The target was a bacterial ribonuclease HI family protein.

Target sequence: MTQALKIFCDGGARGNPGPAAIGFVIYNQQGELIHRQGIAIGKATNNVAEYQGVIHSLKWLKQNYLNKYKPTMINFNLDSKLVVNQLSGLFKIKKPHLQKLVLLIKQLERELVVPVTYCYIPREKNYLADQLLNQALDQLMS

Starting minibinder sequence: DEKEKIEKSVRKLEKKYRKIEDKYPELRKIFERFFKVLKKLKPSEEQKDVVFFIMEYMEKLLKDFIKAAEKGEEPSPQDIAFLNDIYRVLEAQQ

Co-folded model of the target and the binder:
């Protein structure tokens, strides 16, 4: 039996740059929750935070999931068309610091040996990832 | 001098590539383009970090190609895909 993973992730900052966080949620193909987490990542721009959401998700899978399960593929759902297109190879990445993050993501994909795809979703369908990142930021502010 | 560091790193990568050059002739053209671009590149201060990352990732990839060649194996599809990703990012630095 083979199963795909579905990941919803997002990243954001309060200020651009400003205090930033990411949120991600991982489901199996049957819709069962595997993991969810919000993580403060320090000062960043919104764009950097969005890429960091993908990085944290991939690192979590490598460290915590692949020693137990062998998914057929990993489907990311992101609410940024720009990030989806850049990670899918459709747009040129102009900024060097974003290029470094994309290379890190591609190296992580190589290490997982599992196909990774990136799909755009409307923002309202990414509400849990957004909620998780904002909860992480709210905890810093308290 | 970071120019000297880049030149040293390029020679290190070329030395590793030569170990697999004859084993994977189908990859010769993309590696020749990679080294040609890398040797001509005049990176800005902002670009220097990504150029070192490119070289670091290429070194890791070349080590994996060398291991595959020692076992008489073809490079994995994932390794070939990453080679193309590295080249695409390097090409963008021009």
């Amino acid at each position: 039996m083979t199963q795909a993973l579905k990941i919803f992730c997002d990243g954001g900052a309060r200020g651009n740059p400003g205090p930033a966080a990411i949120g991600f949620v991982i489901y199996n193909q049957q819709g069962e929750l595997i993991h969810r987490q919000g993580i403060a990542i320090g000062k960043a721009t919104n764009n950097v935070a969005e890429y960091q959401g993908v990085i944290h998700s991939l690192k979590w899978l490598k460290q915590n999931y692949l020693n137990k399960y062998k998914p057929t593929m990993i489907n990311f759902n992101l609410d940024s068309k720009l990030v989806v297109n850049q990670l899918s190879g459709l747009f040129k990445i102009k900024k060097p610091h974003l290029q470094k993050l994309v290379l890190l993501i591609k190296q992580l994909e190589r290490e997982l040996v599992v196909p990774v795809t990136y799909c755009y979703i409307p923002r309202e369908k990414n509400y849990l990832a957004d909620q998780l990142l904002n909860q992480a930021l709210d905890q810093l502010m308290s | 001098d970071e120019k000297e560091k880049i030149e040293k790193s390029v020679r290190k990568l070329e030395k590793k590539y030569r170990k697999i050059e004859d084993k994977y002739p189908e990859l010769r053209k993309i590696f020749e383009r990679f080294f040609k671009v890398l040797k001509k590149l005049k990176p800005s201060e902002e670009q220097k970090d990504v150029v070192f990352f490119i070289m670091e990732y290429m070194e890791k990839l070349l080590k994996d190609f060398i291991k595959a060649a020692e076992k008489g194996e073809e490079p994995s599809p994932q390794d070939i895909a990453f080679l193309n990703d590295i080249y695409r990012v390097l090409e963008a630095q021009q």

All structures and binding outcomes here were computed, not measured.

Design 1 combined p.Tyr57Trp and p.Leu61Trp in binder helix 3 with p.Val89Asn in helix 4. It was predicted to perform far worse than the baseline, the starting binder. Tyr57 had rested against target Leu103 and Gln107, Leu61 against Arg110, and Val89 against Gln99 and Leu103. The variant could not be placed reliably, so added bulk and lost hydrophobicity both remained possible causes.

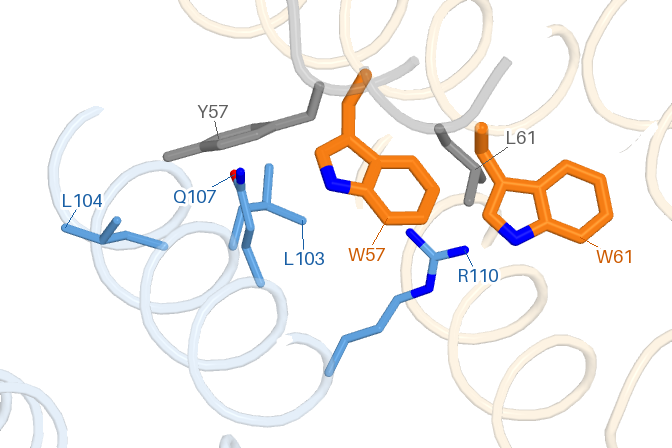
Binder p.Tyr57Trp and p.Leu61Trp near target Leu103, Gln107 and Arg110, with old side chains gray, new ones orange and target residues blue. Here and below, any dashes link polar atoms that lie close in one sampled model; the description keeps to bonds found in a majority of the models.

Design 2, p.Leu61Tyr with p.Ala92Val, left the modelled binder much less sticky than the baseline. Ala92, in helix 4, had only grazed target Ile93 and Gln99. Again no trustworthy complex emerged. Both aromatic replacements of Leu61 had now accompanied this result, suggesting limited room beside target Arg110, though neither was tested alone.

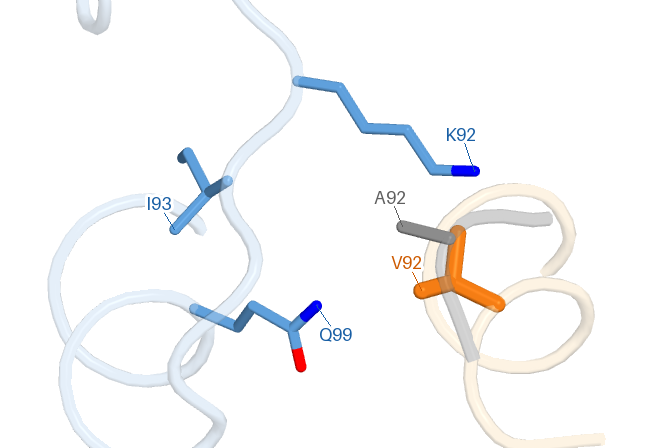
Binder p.Ala92Val beside target Lys92, Ile93 and Gln99.

Design 3 made p.Asp85Glu and p.Val89Ala in helix 4. Predicted binding strength seemed level with the baseline, which was kept. Glu85 lay against target Lys106 as the shorter aspartate had, and Ala89 still reached Gln99 and Leu103. Binder Gln93 lost its hydrogen bond to Gln99 at no evident net cost.

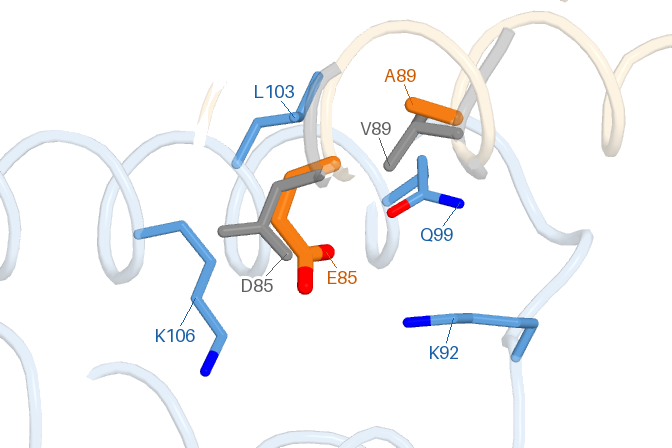
Binder p.Val89Ala and p.Asp85Glu with target Gln99, Leu103 and Lys106.

Design 4 carried p.Gln47Trp, p.Arg88Thr and p.Ala92Leu. The computed effect was about neutral, so the baseline stood. In the binder loop before helix 3, Trp47 spread across target Lys94, Lys95, Pro96 and Gln99, where glutamine had just brushed Pro96. Leu92 met target Lys92, while Thr88 gave up a faint contact with Gly89. Binder Asp85 left Lys106 and Gln93 lost its bond to Gln99, perhaps cancelling the gains.

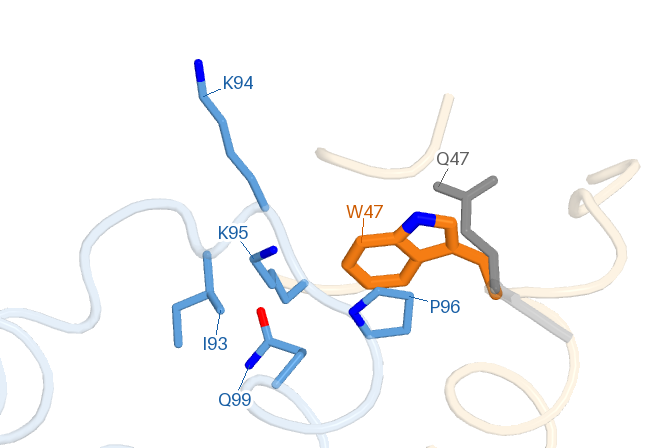
Binder p.Gln47Trp with target Lys94, Lys95, Pro96 and Gln99.

Design 5 brought together p.Ile54Lys, p.Tyr57Leu and p.Asp85Glu. It fared far worse than the baseline in prediction, and its placement was uncertain. Since Glu85 had been tolerated in design 3, suspicion fell on helix 3. Lys54 put a charge where isoleucine had skirted hydrophobic target Leu103, and Leu57 removed the ring that had spanned Leu103 and Gln107.

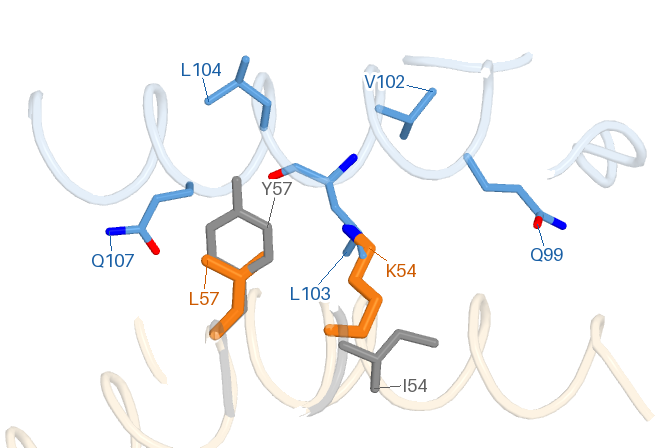
Binder p.Tyr57Leu and p.Ile54Lys, laid onto the earlier design's pose, near target Leu103 and Gln107.

Design 6 paired p.Asp49Glu in helix 3 with p.Phe82Tyr in helix 4, making the binder much less sticky in the model. Glu49 kept the salt bridge to target Lys100, and Tyr82 covered Lys106, Gln107 and Arg110 as phenylalanine had. Binder Leu61 lost contact with Arg110, but the contacts hardly explained so large a drop.

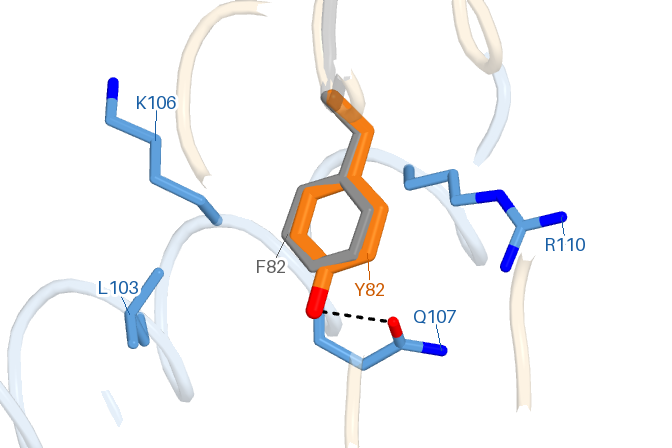
Binder p.Phe82Tyr against target Lys106, Gln107 and Arg110.

Design 7 introduced p.Val50Gln and p.Phe82Gln. Expected binding strength fell far below the baseline, with no dependable complex. Val50, in helix 3, had sat against target Pro96 and Lys100. Proline rings and the carbon stems of lysine and arginine offer nonpolar surface, which two polar amides probably covered less well than Val50 and Phe82 had.

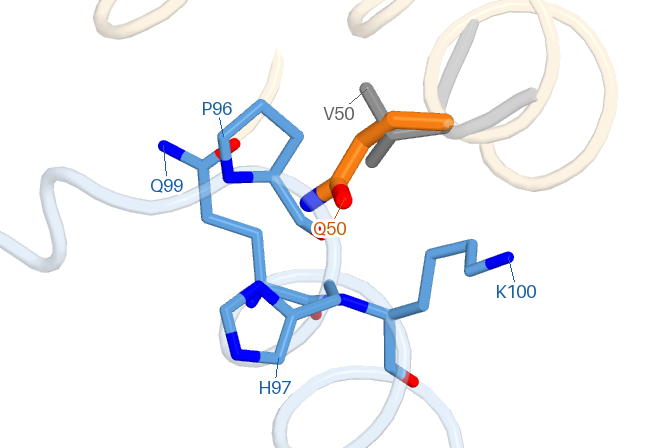
Binder p.Val50Gln, laid onto the earlier design's pose, near target Pro96, Gln99 and Lys100.

Design 8 consisted of p.Lys60Arg, p.Asp85Arg and p.Ile86Met. The predicted effect was strongly unfavorable. Arg85 hydrogen-bonded to the backbone of target Gln86 and Leu87, but placed a positive charge beside Lys106, where aspartate had been complementary. Arg60 and Met86 stayed marginal, like their predecessors. Repulsion may have outweighed the new bonds and the closer approach of binder Phe53 and Ile54 to target Leu103.

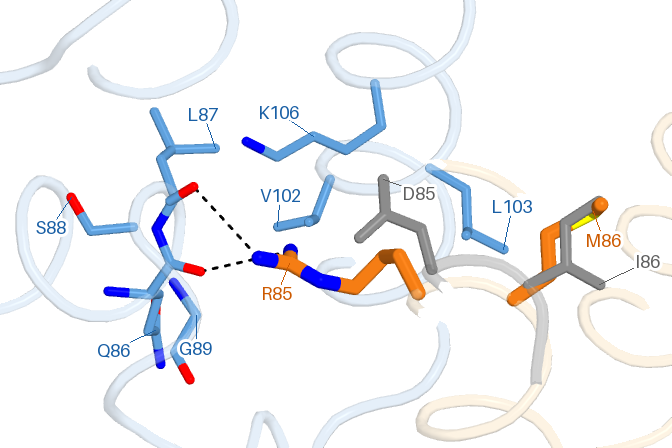
Binder p.Asp85Arg and p.Ile86Met with target Gln86, Leu87, Leu103 and Lys106.

Design 9 joined p.Tyr57Trp to p.Asp85Glu and was predicted to perform far worse than the baseline. Trp57 retained target Gln107 but lost Leu103. Binder Phe53, Phe82 and Glu85 picked up Leu103, while Val89 left it and Leu61 left Arg110. Given the earlier tolerance of Glu85, the larger ring was the likelier cause, apparently disturbing the fit of both helices.

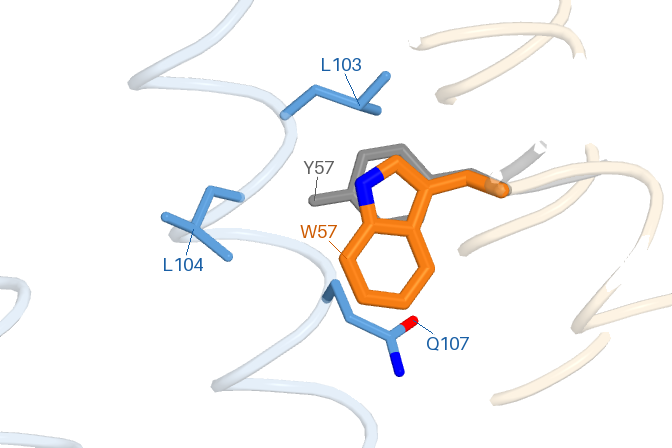
Binder p.Tyr57Trp near target Leu103, Leu104 and Gln107.

Design 10, p.Gln78Leu with p.Phe82Glu, rendered the modelled binder far less sticky and gave no credible arrangement. Gln78, in helix 4, had lain against target Arg110 and Val113. Glutamate might seem suited to a site between Lys106 and Arg110, but Phe82 had probably been supplying a flat nonpolar surface that charge could not replace.

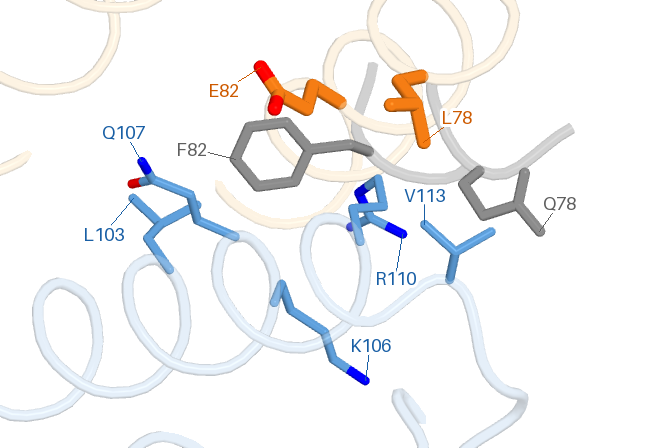
Binder p.Phe82Glu and p.Gln78Leu near target Lys106, Arg110 and Val113.

Design 11 made p.Ile30Arg in helix 2 and p.Met55Leu in helix 3. Predicted binding strength was higher than for the baseline, and both edits were carried forward. Neither position touched the target consistently, before or after, so the contacts offered no explanation. An effect on the binder's own fold was possible.

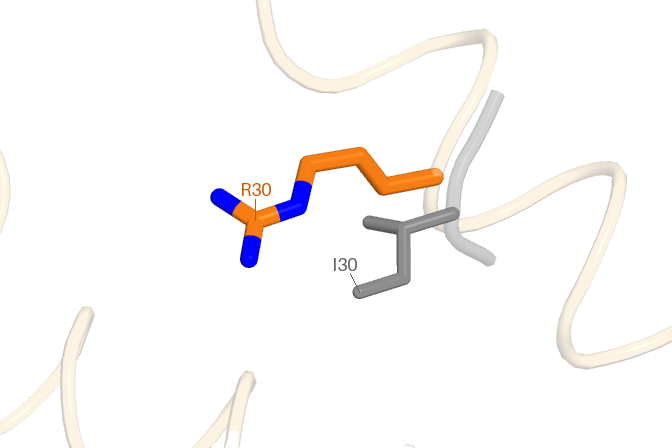
Binder p.Ile30Arg, with no target residue close enough to be drawn.

Design 12 added p.Asp85Glu, p.Ile86Val and p.Arg88Glu, all in helix 4. The computed effect was unfavorable relative to the new baseline. Glu85 stayed against target Lys106 and Val86 remained at the fringe of Leu103, but Glu88 lacked arginine's light contact with loop residue Gly89. Binder Tyr57 gained Leu104 while Gln78 lost Val113. Weaker contact with the target's loops may have contributed.

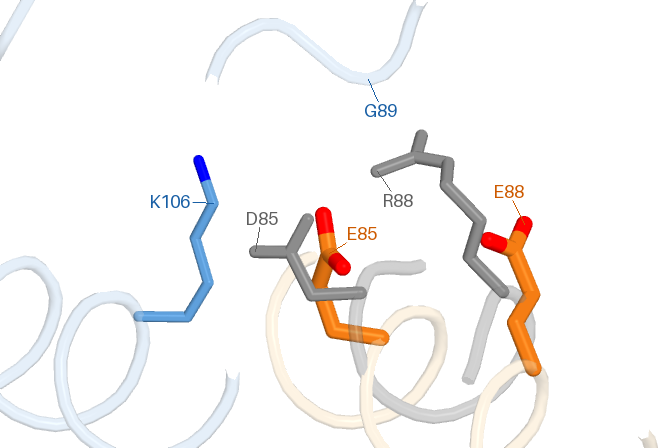
Binder p.Asp85Glu and p.Arg88Glu near target Gly89 and Lys106.

Design 13 combined p.Gln47Asn in the loop with p.Phe53Glu in helix 3. It was predicted to outperform the baseline and replaced it. Asn47 skimmed target Pro96 as glutamine had. Glu53 took the ring's place against Lys100, while binder Asp49 lost its contact and salt bridge with that lysine. An acid beside Lys100 was chemically reasonable, but Glu53 formed no salt bridge here, and the contacts did not account for the gain.

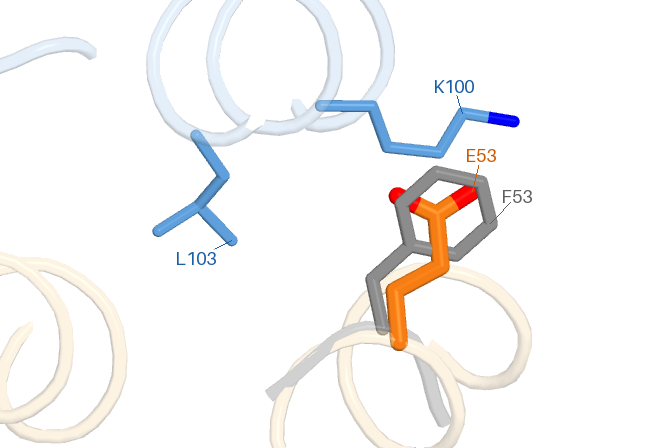
Binder p.Phe53Glu beside target Lys100 and Leu103.

Design 14 made p.Asp79Asn, p.Tyr87Leu and p.Gln93Asn. Together they left the modelled binder stickier, and it became the baseline. In helix 4, Asn79 traded a salt bridge with target Arg110 for a hydrogen bond, and Asn93 preserved the bond to Gln99. Position 87 stayed off the interface. Binder Glu53 now formed a salt bridge with Lys100, which may have helped, though no single edit could be credited.

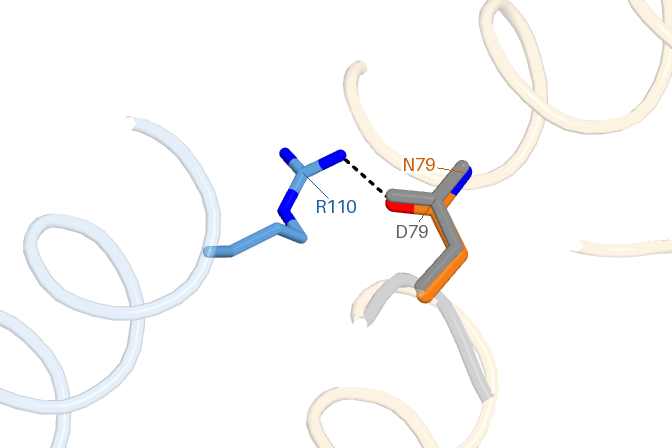
Binder p.Asp79Asn with target Arg110.

Design 15 paired p.Glu46Val with p.Asp85Gln. Predicted binding strength was far lower than for the baseline, and the complex could not be modelled with confidence. Glu46, in the binder loop, had leaned on target Pro96, and Asp85 on Lys106. Removing two acids that faced a lysine-rich surface plausibly weakened electrostatic attraction.

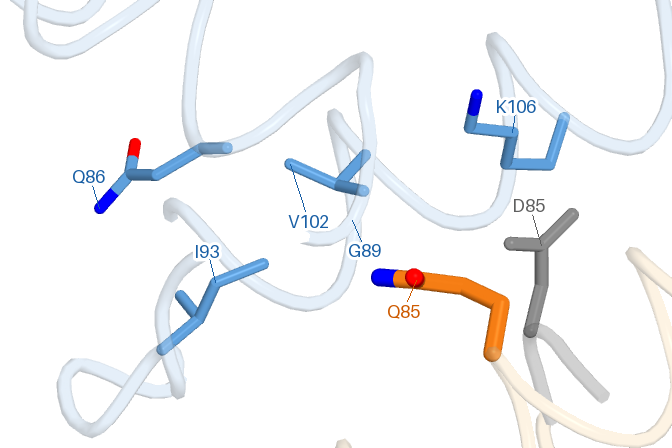
Binder p.Asp85Gln near target Gln86, Val102 and Lys106.

Design 16 carried p.Glu53Gln, p.Phe82Tyr and p.Asp85Gln. The modelled effect was strongly unfavorable. Gln53 exchanged the salt bridge to target Lys100 for a backbone hydrogen bond, Tyr82 bonded to the backbone of Leu103, and Gln85 stayed on Lys106 without its charge. Despite some added packing, binder Gln78 lost Arg110 and Val113, and Arg88 lost Gly89. The new bonds apparently did not repay the lost charges and helix 4 contacts.

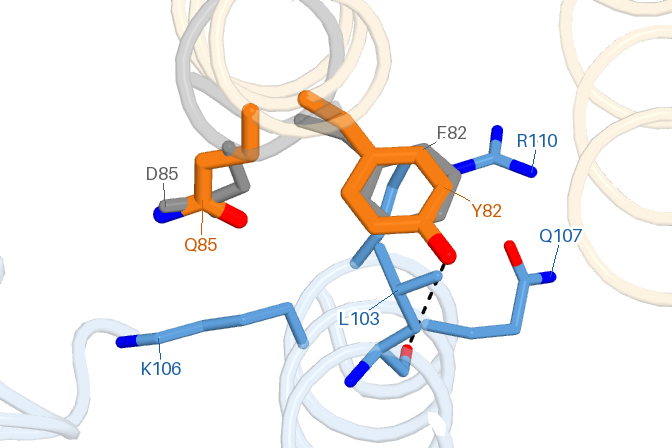
Binder p.Phe82Tyr and p.Asp85Gln with target Leu103, Lys106, Gln107 and Arg110.

Design 17 introduced p.Asp49Arg, p.Gln78Ser and p.Phe82Met, and performed far worse than the baseline in prediction. Arg49 was only loosely near target Lys100, as aspartate had been, but the salt bridge from binder Glu53 disappeared, perhaps because of the added positive charge. The shorter Ser78 kept Arg110 and missed Val113. Met82 retained the ring's three partners, though possibly with a looser fit.

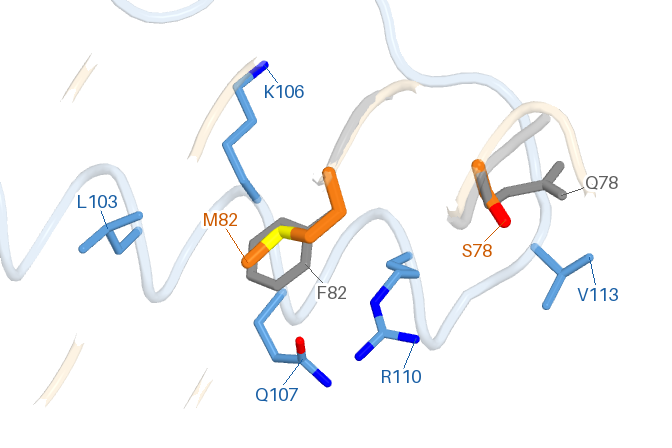
Binder p.Phe82Met and p.Gln78Ser near target Lys106, Gln107, Arg110 and Val113.

Design 14 was the overall best, with a confidently modelled interface and predicted binding far better than the start. It carried p.Ile30Arg, p.Gln47Asn, p.Phe53Glu, p.Met55Leu, p.Asp79Asn, p.Tyr87Leu and p.Gln93Asn.

Final sequence: DEKEKIEKSVRKLEKKYRKIEDKYPELRKRFERFFKVLKKLKPSEENKDVVFEILEYMEKLLKDFIKAAEKGEEPSPQNIAFLNDILRVLEANQ

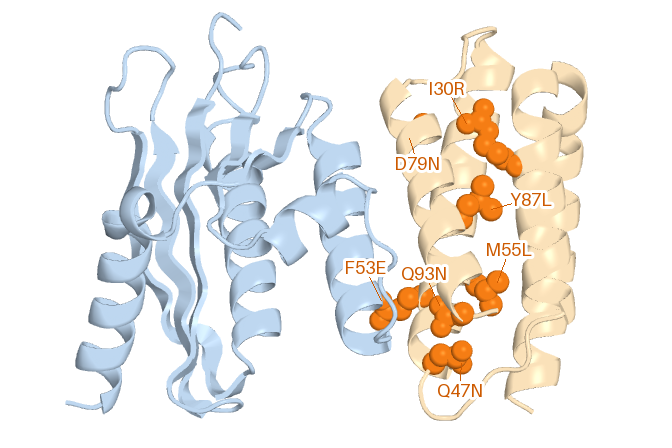
The whole final complex, with the target pale blue, the binder pale orange and side chains that differ from the start as orange spheres.

The predictions favored a binder whose helices 3 and 4 covered the target helix from Pro96 to Arg110. At the center they favored Tyr57 over target Leu103 and Gln107, Phe82 across Lys106, Gln107 and Arg110, and aliphatic side chains at binder positions 50 and 61. Every design that changed one of these four fared far worse, although always with other edits present. Binder position 89 accepted valine or alanine against Gln99 and Leu103.

Around that center, the models favored acids facing the target's positive charges: Glu53 at Lys100, Asp85 at Lys106 and Asp64 at Arg110. Neutral amides served at the edges, with Asn79 bonding to Arg110, Asn93 bonding to Gln99 and Gln78 reaching Val113. Binder Glu46 and Asn47 rested on Pro96, and Arg88 bonded to the backbone of target Gln86 and Phe91. The predictions argued against larger rings at binder positions 57 and 61, polar residues at 50 and 82, a positive charge near Lys100 or Lys106, and removing the acid at 85. Extra contacts alone did not reliably improve predicted binding.